# Side-chain replacements in a minibinder against a Bacteroidota DUF3052 protein

A surface that mixes charged and hydrophobic groups poses a chemical problem: a binder must cover the nonpolar patches without stripping water from charges it cannot pair. The site considered here, on a DUF3052 domain-containing protein from Bacteroidota, is such a surface, with acid-rich helices beside a strand. All structures and binding effects described below come from computation, not experiment.

Target sequence: MSKPLYLKMGIKEGCKVAVIHPPEDFATFFSNVPFEITWSEDPSEANLVHFFPKNISNLEEKLFVLQDQIDKEGMIWVSWFKKASKIPTDIDEDIIRDTALNLKLVDVKVCSVSDQYSALKLVIRKHLR

Starting binder, 63 residues: QEVSPLQNPEEEAITEVARRGTDIVVRELKRAGVKLSRFLEFRVRVAVLYILRRLLKAIAENQ

Co-folded model of the target and the binder:
Amino acid sequence: MSKPLYLKMGIKEGCKVAVIHPPEDFATFFSNVPFEITWSEDPSEANLVHFFPKNISNLEEKLFVLQDQIDKEGMIWVSWFKKASKIPTDIDEDIIRDTALNLKLVDVKVCSVSDQYSALKLVIRKHLR
Amino acid sequence: QEVSPLQNPEEEAITEVARRGTDIVVRELKRAGVKLSRFLEFRVRVAVLYILRRLLKAIAENQ
């Protein structure tokens, strides 16, 4: 049994989580959390943003804005379809990393979200906090 | 952290070369009179970095 997703993502009690473009099965990712997650509709008030970009343009437009919205100590998890899902996508780990590195973000962790999604953890670079 | 800790040393070196190449491309566009807003410059940098990293990885794999 792998580690539960909320632990891999660093979701602790009291954490405010914003979700952008969640898939229909999003709720199933957190069925075994031993506390209530505080959901936020405002990324600027969230400790963690979970973002499901629609395409490369959406990835770029949203991260460009999010980097200034999130708390300096916050995190952005960006999800994309695994190659094994066989769902067509123009997004992979490399383009997410390259987008982040051209902003004030840096990728620090990768994890599996589900059978169909991976996620890359982005944080504001230490010297910019 | 200025660089991704998820990259191994070879990948990090490739990224550094690609960043320098990206800087050159952007500089030459500006010298040629191309007007680059902050957002447009960002999109150009992402596209160039992505292409250069993939090219350099392919070259390294054939060494």
């Amino acid at each position: 049994m792998s580690k539960p997703l909320y632990l891999k993502m660093g979701i602790k009690e009291g954490c405010k989580v914003a979700v952008i473009h969640p898939p229909e099965d999003f709720a199933t990712f957190f069925s075994n959390v031993p506390f209530e997650i505080t959901w936020s509709e405002d990324p600027s008030e969230a400790n963690l943003v979970h973002f499901f970009p629609k395409n490369i343009s959406n990835l770029e437009e949203k991260l460009f804005v999010l980097q200034d919205q999130i708390d300096k100590e916050g995190m952005i998890w960006v999800s994309w379809f695994k190659k094994a899902s066989k769902i067509p996508t123009d997004i992979d780990e490399d383009i997410i990393r390259d987008t982040a590195l051209n902003l004030k973000l840096v990728d620090v962790k990768v994890c599996s979200v589900s059978d169909q999604y991976s996620a890359l953890k982005l944080v504001i670079r230490k010297h910019l906090r | 952290q200025e660089v991704s800790p998820l990259q191994n040393p070879e990948e990090e070196a490739i990224t550094e070369v690609a960043r320098r190449g990206t800087d050159i491309v952007v500089r030459e566009l500006k010298r040629a009179g191309v007007k680059l807003s902050r957002f447009l410059e960002f999109r150009v940098r992402v596209a160039v970095l992505y292409i250069l990293r993939r090219l350099l990885k392919a070259i390294a794999e054939n060494q």

The binder's N-terminal loop lies along target Asp107 to Lys109, while its second helix runs from target Phe64 to Asp94. Each candidate is made from, and compared with, the baseline, the best design so far. Replacements always refer to the binder.

## V3Y, L6A, Q7M and L49R

In the binder's loop, Val3 grazes target Val106, Leu6 rests on target Asp107, Val108 and Lys109, and Gln7 meets target Arg97. Leu49, in the second helix, contacts target Asp98. Replacing all four gives a much poorer predicted binder. No reliable pose emerges, and the cause cannot be assigned to one replacement.

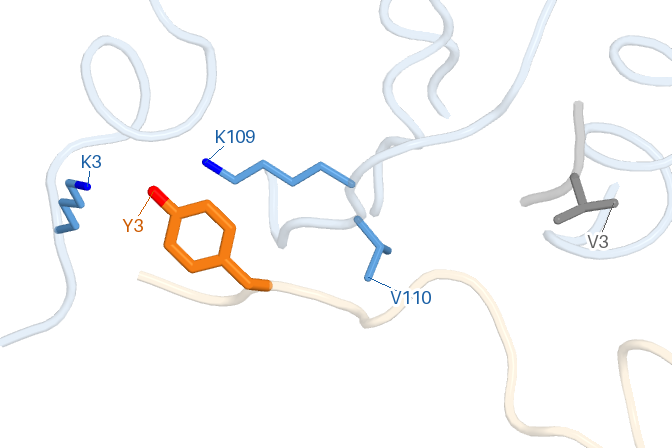
V3Y near target Lys109 and Val110, overlaid on the baseline pose, with the old side chain gray, the new one orange and target residues blue. In every panel, a dashed line is a polar contact in that particular model; the text counts only contacts that most of the models share.

## R38E and R53E

Binder Arg38 lies against target Phe64, and Arg53 forms salt bridges with target Asp94 and Asp98. With both charges reversed, the candidate is a far poorer predicted binder. Its placement is uncertain, plausibly because Glu53 would face aspartates, although Glu38 may contribute.

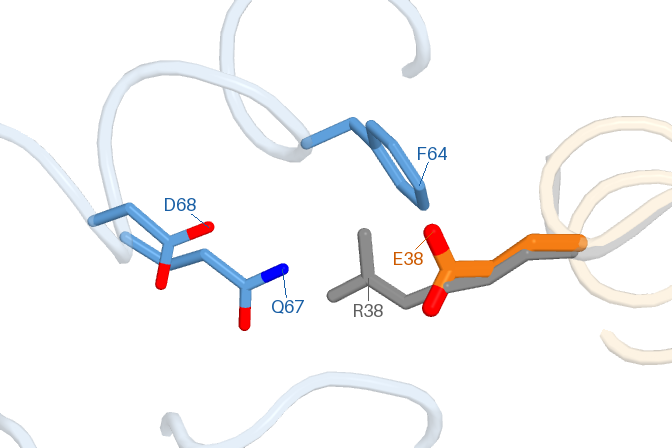
R38E overlaid on the baseline pose, near target Phe64, Gln67 and Asp68.

## L6P

Binder Leu6 covers the target strand from Asp107 to Lys109. Proline here makes a much poorer predicted binder, with no dependable pose. It shortens the side chain and restricts the backbone, either of which could unseat the loop.

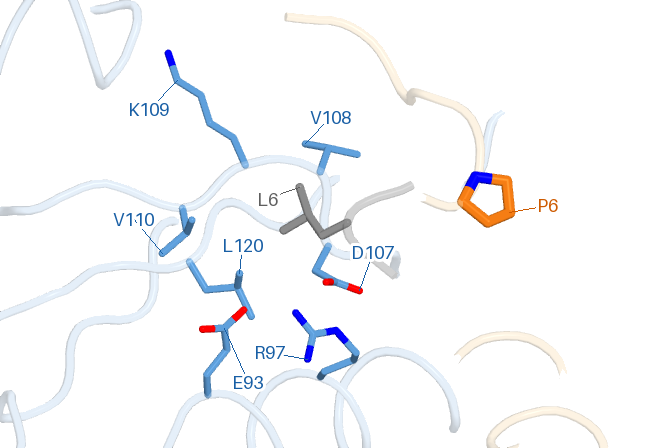
L6P overlaid on the baseline pose, beside target Asp107, Val108 and Lys109.

## V3I and F42K

Binder Val3 only brushes target Val106, whereas Phe42 nestles among target Glu60, Phe64, Thr99, Asn102 and Leu103. The pair of replacements yields a far poorer predicted binder that cannot be placed confidently. Burying lysine's charge beside hydrophobic residues is the likelier cause, though it is not isolated.

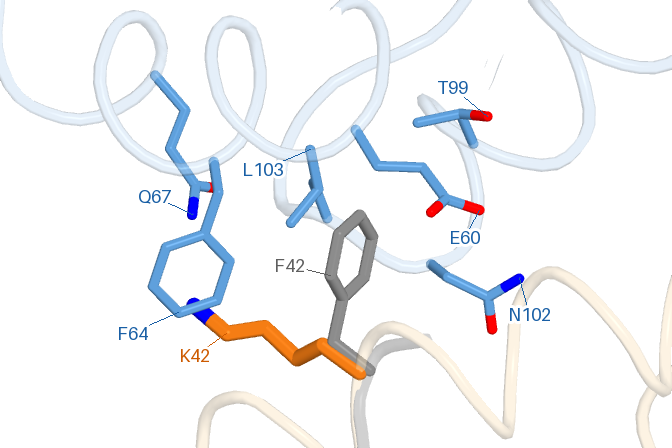
F42K overlaid on the baseline pose, among target Glu60, Phe64 and Leu103.

## R43D

Binder Arg43 forms a salt bridge with target Glu60. The aspartate candidate is a much poorer predicted binder. No clear pose remains, presumably because an attraction becomes a repulsion between carboxylates.

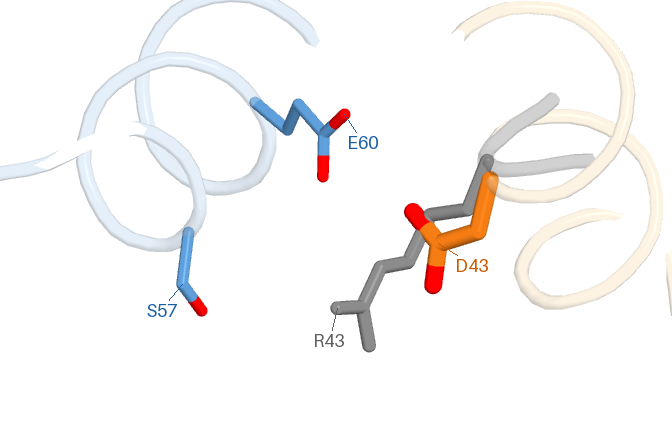
R43D overlaid on the baseline pose, near target Ser57 and Glu60.

## F42T

This replacement removes the binder ring that sits between target Phe64, Thr99 and Leu103. A far poorer predicted binder results, without a settled pose. Threonine is probably too small and polar to fill the hollow.

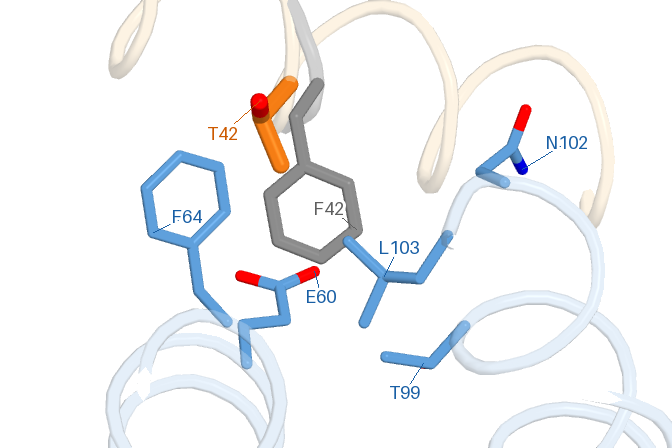
F42T overlaid on the baseline pose, among target Phe64, Thr99 and Leu103.

## Q1E

Gln1, at the binder's tip, lightly touches target Val106, Val108, Arg125 and Lys126. With glutamate, the candidate is an essentially unchanged predicted binder and is not kept. Glu1 only grazes target Arg125, and binder Ser4 gains a hydrogen bond to the target Asp107 backbone. The terminus seems too loosely engaged for its charge to matter.

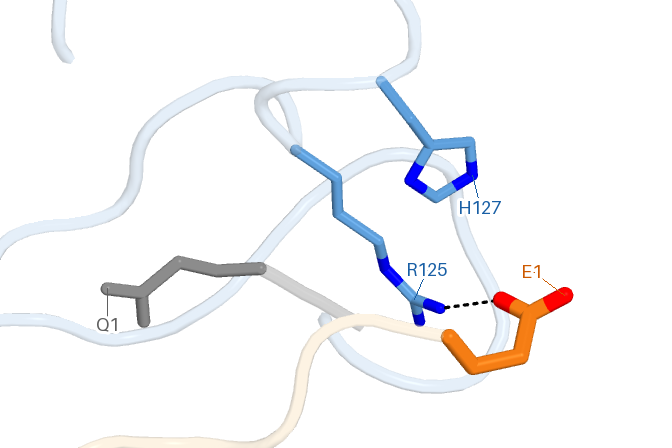
Q1E near target Arg125 and His127, with the old binder overlaid on the new pose.

## F42Y and Y50F

Binder Phe42 occupies the hollow beside target Phe64, while Tyr50 hydrogen-bonds to target Asp92 and lies on Asp94 and Ile95. Exchanging the two ring types produces a much poorer predicted binder with no trustworthy pose. The added hydroxyl may crowd the hollow, or the missing one may cost a useful bond.

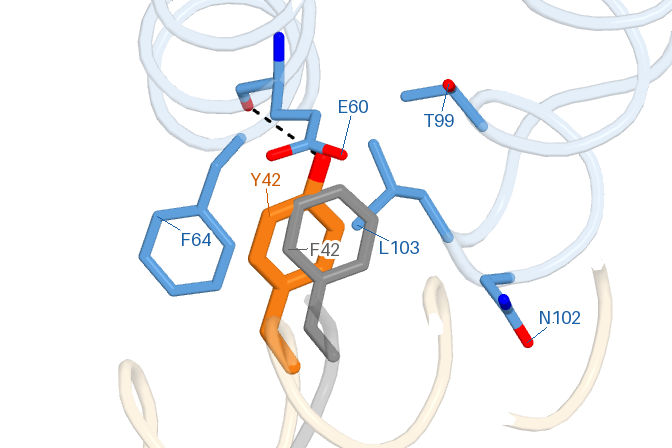
F42Y among target Glu60, Phe64, Thr99, Asn102 and Leu103.

## R38F

Binder Arg38 leans on target Phe64. Although phenylalanine could pair with that ring, the candidate is a far poorer predicted binder. It has no reliable pose, and the original contact does not explain why.

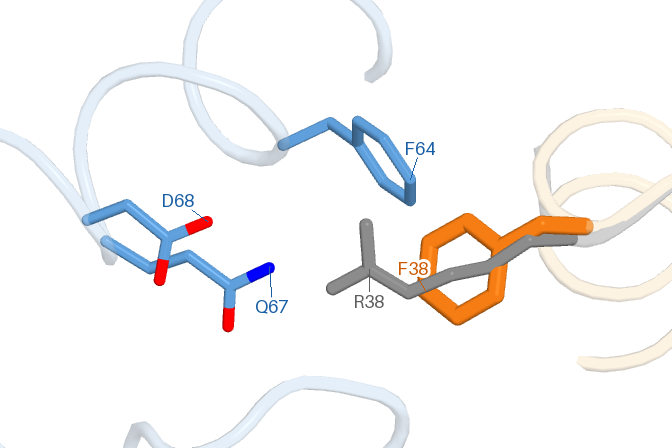
R38F overlaid on the baseline pose, near target Phe64, Gln67 and Asp68.

## L6I, R38M, R43S and R53Y

Binder Leu6 contacts the target strand, Arg38 meets target Phe64, and Arg43 and Arg53 pair with target carboxylates. The candidate replacing them all is a much poorer predicted binder, and its placement is unresolved. Loss of the salt bridges is a plausible cause, but the effects cannot be separated.

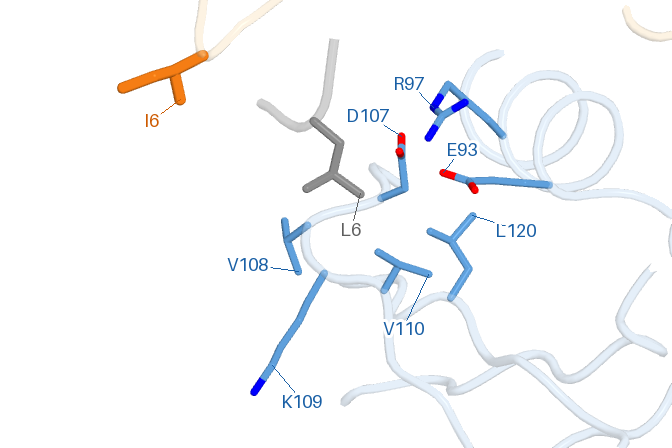
L6I overlaid on the baseline pose, beside target Asp107, Val108 and Lys109.

## Q7M

Binder Gln7 rests against target Arg97. Methionine makes this a far better predicted binder, which becomes the baseline. Met7 keeps that contact, binder Glu2 now lies against target Arg125, and Glu2 and Ser4 gain hydrogen bonds to the target backbone at Lys126 and Asp107, respectively. A nonpolar chain probably suits arginine's hydrocarbon stem and steadies the loop. By inference, the first candidate, which also carried Q7M, suffered from its other replacements.

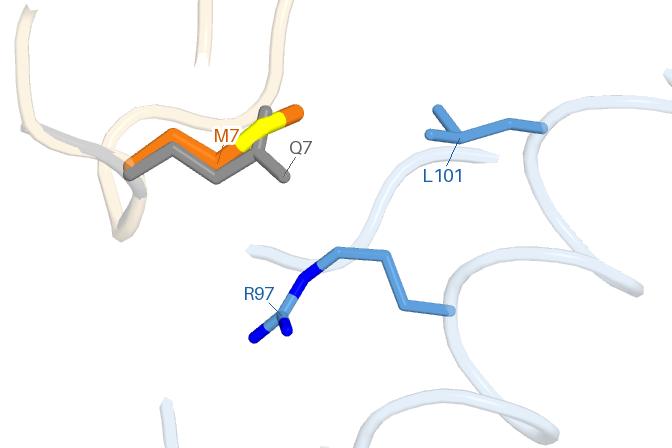
Q7M beside target Arg97 and Leu101.

## F42M

Binder Phe42 still fills the hollow by target Phe64 and Leu103. Even on the new baseline, methionine gives a much poorer predicted binder, lacking a dependable pose. Hydrophobicity alone seems insufficient, and the ring's flat, rigid shape probably matters.

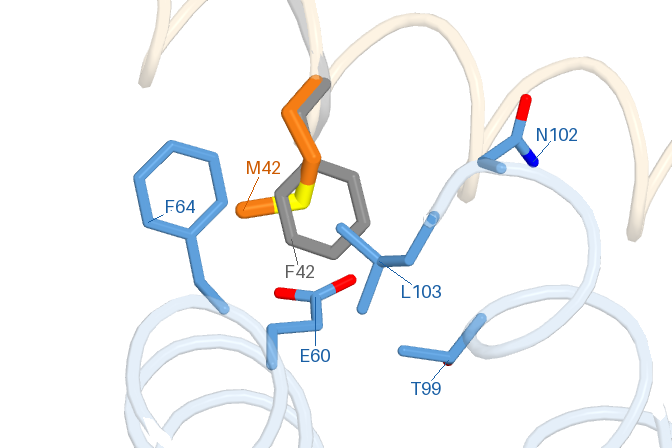
F42M overlaid on the baseline pose, among target Phe64, Thr99 and Leu103.

## R45M and Y50F

Binder Arg45 skims target Asn102, and Tyr50 hydrogen-bonds to target Asp92. Together these replacements make a far poorer predicted binder, with no convincing placement. Both candidates carrying Y50F fare badly, suggesting that this acidic region prefers a polar group, though Y50F is never tested alone.

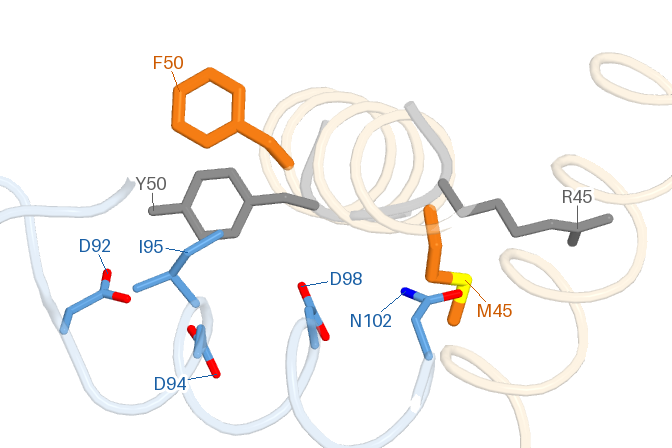
Y50F and R45M overlaid on the baseline pose, near target Asp92, Ile95 and Asn102.

## T15S, R38E, L49M and Y50E

Thr15, in the binder's first helix, grazes target Leu101. Arg38, Leu49 and Tyr50 contact target Phe64, Asp98 and the Asp92 region, respectively. This candidate is a much poorer predicted binder. Glu38 and Met49 keep their partners, but Ser15 makes no stable contact and Glu50 retains only target Ile95. Binder Arg53 also loses its bridge to target Asp94. Added negative charge beside an acidic surface is a likely contributor.

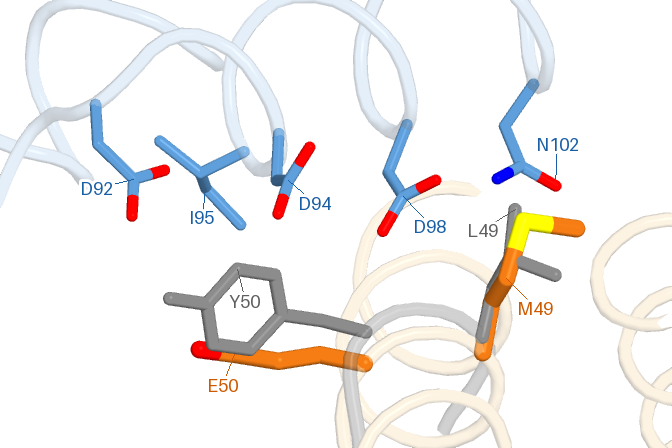
Y50E and L49M near target Asp92, Asp94, Ile95 and Asp98.

## I24R and R38Q

Ile24, in the binder's first helix, has no lasting target contact, while Arg38 lies on target Phe64. The result is a better predicted binder, and both replacements enter the baseline. Arg24 likewise stays off the interface, and Gln38 still meets Phe64. The contacts do not explain the gain, but position 38 evidently need not be charged.

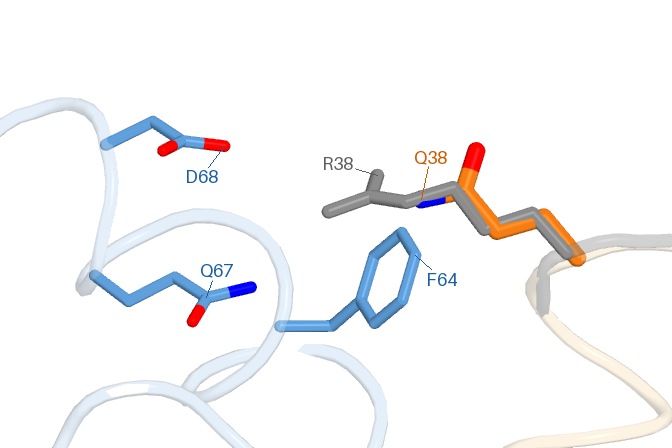
R38Q near target Phe64, Gln67 and Asp68.

## Y50R

Binder Tyr50 hydrogen-bonds to target Asp92 and lies across Asp92, Asp94 and Ile95. Arginine gives a poorer predicted binder. Arg50 touches only target Ile95, and binder Gln38 slips off target Phe64. In this setting, arginine appears to give up the tyrosine's contacts without finding an acidic partner.

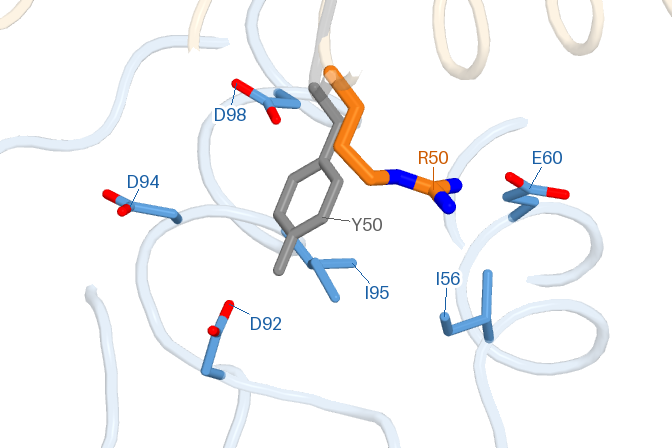
Y50R near target Glu60, Asp92, Asp94 and Ile95.

## Q38D, F39N, L49R and Y50R

Binder Gln38 and Phe39 contact target Phe64, with Phe39 also reaching Glu61. Leu49 meets target Asp98, and Tyr50 target Asp92 to Ile95. A far poorer predicted binder follows. Arg50 now bridges to target Glu60, but binder Arg43 loses its own bridge there. Asn39 keeps only Phe64, while Asp38 and Arg49 make glancing contacts. The new ion pair probably cannot offset these combined losses.

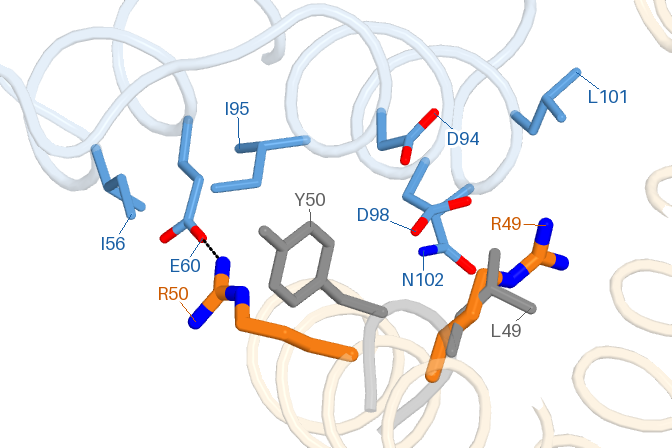
Y50R and L49R near target Glu60, Ile95, Asp98 and Asn102.

## F39H, R43A, Y50H and R54M

Binder Phe39 lies on target Glu61 and Phe64, Arg43 pairs with target Glu60, and both Tyr50 and Arg54 bond to target Asp92. The candidate is a much poorer predicted binder. His50 hydrogen-bonds to target Asp98, His39 retains Phe64 and Met54 touches Asp94, but Ala43 hardly reaches Glu60. The lost salt bridges may outweigh the new bond.

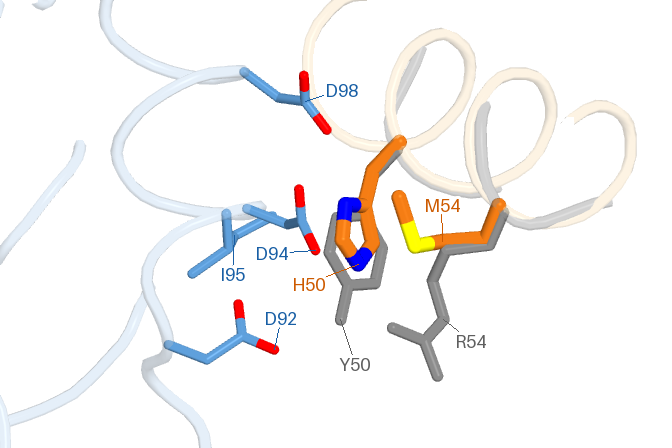
Y50H and R54M near target Asp92, Asp94, Ile95 and Asp98.

## Q38P, L40Q, L49H and Y50R

Binder Gln38 touches target Phe64, Leu40 has no steady partner, Leu49 meets target Asp98, and Tyr50 bonds to target Asp92. This combination is a better predicted binder and becomes the baseline.

His49 keeps target Asp98 and adds a hydrogen bond to Asn102. Arg50 lies on target Ile95, hydrogen-bonds to Thr99 and bridges to Glu60, this time with binder Arg43 keeping its bridge. Pro38 only brushes Phe64, and Gln40 remains off the interface. The polar network may explain the gain, but no replacement earns sole credit. Since Y50R alone is unfavorable, its value apparently depends on the accompanying changes.

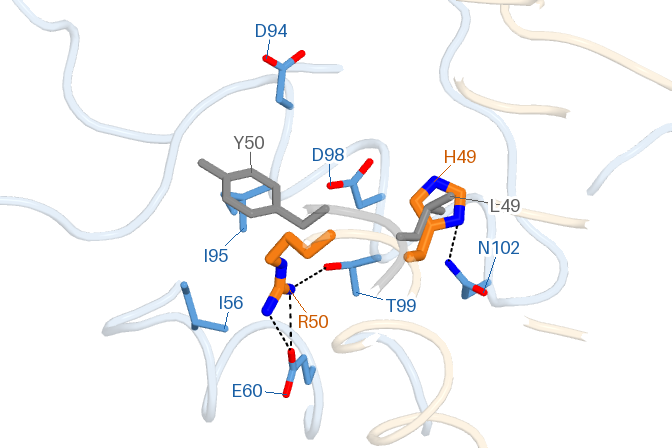
Y50R and L49H near target Glu60, Ile95, Asp98, Thr99 and Asn102.

## The resulting design

The last candidate is the best overall, a far better predicted binder than the start, with a confidently modelled interface. It carries Q7M, I24R, Q38P (originally Arg38), L40Q, L49H and Y50R.

Final sequence: QEVSPLMNPEEEAITEVARRGTDRVVRELKRAGVKLSPFQEFRVRVAVHRILRRLLKAIAENQ

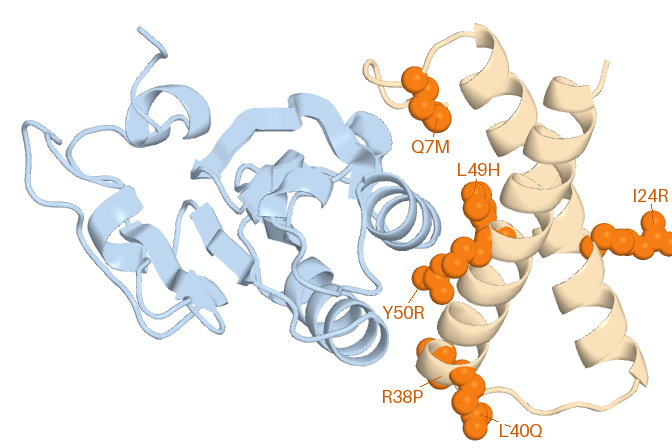
The final complex, with the target pale blue, the binder pale orange and side chains that differ from the start as orange spheres.

## What the target wants from a binder

The predictions favor phenylalanine at binder position 42, in the hollow by target Phe64, Thr99 and Leu103, flanked by Phe39 and Val46. Around this core they favor arginines facing carboxylates: binder Arg43 against target Glu60, and Arg53 against target Asp94 and Asp98. In the loop, they favor leucine at position 6 on the target strand and methionine at position 7 against target Arg97, the only gain traced to a single replacement.

Binder positions 49 and 50 can supply polar bonds through histidine and arginine, but that benefit is predicted only in combination with Pro38 and Gln40. Otherwise, tyrosine is favored at position 50. The predictions argue against replacing Phe42, placing proline at position 6 or phenylalanine at 38, and turning acidic side chains toward the target's carboxylates.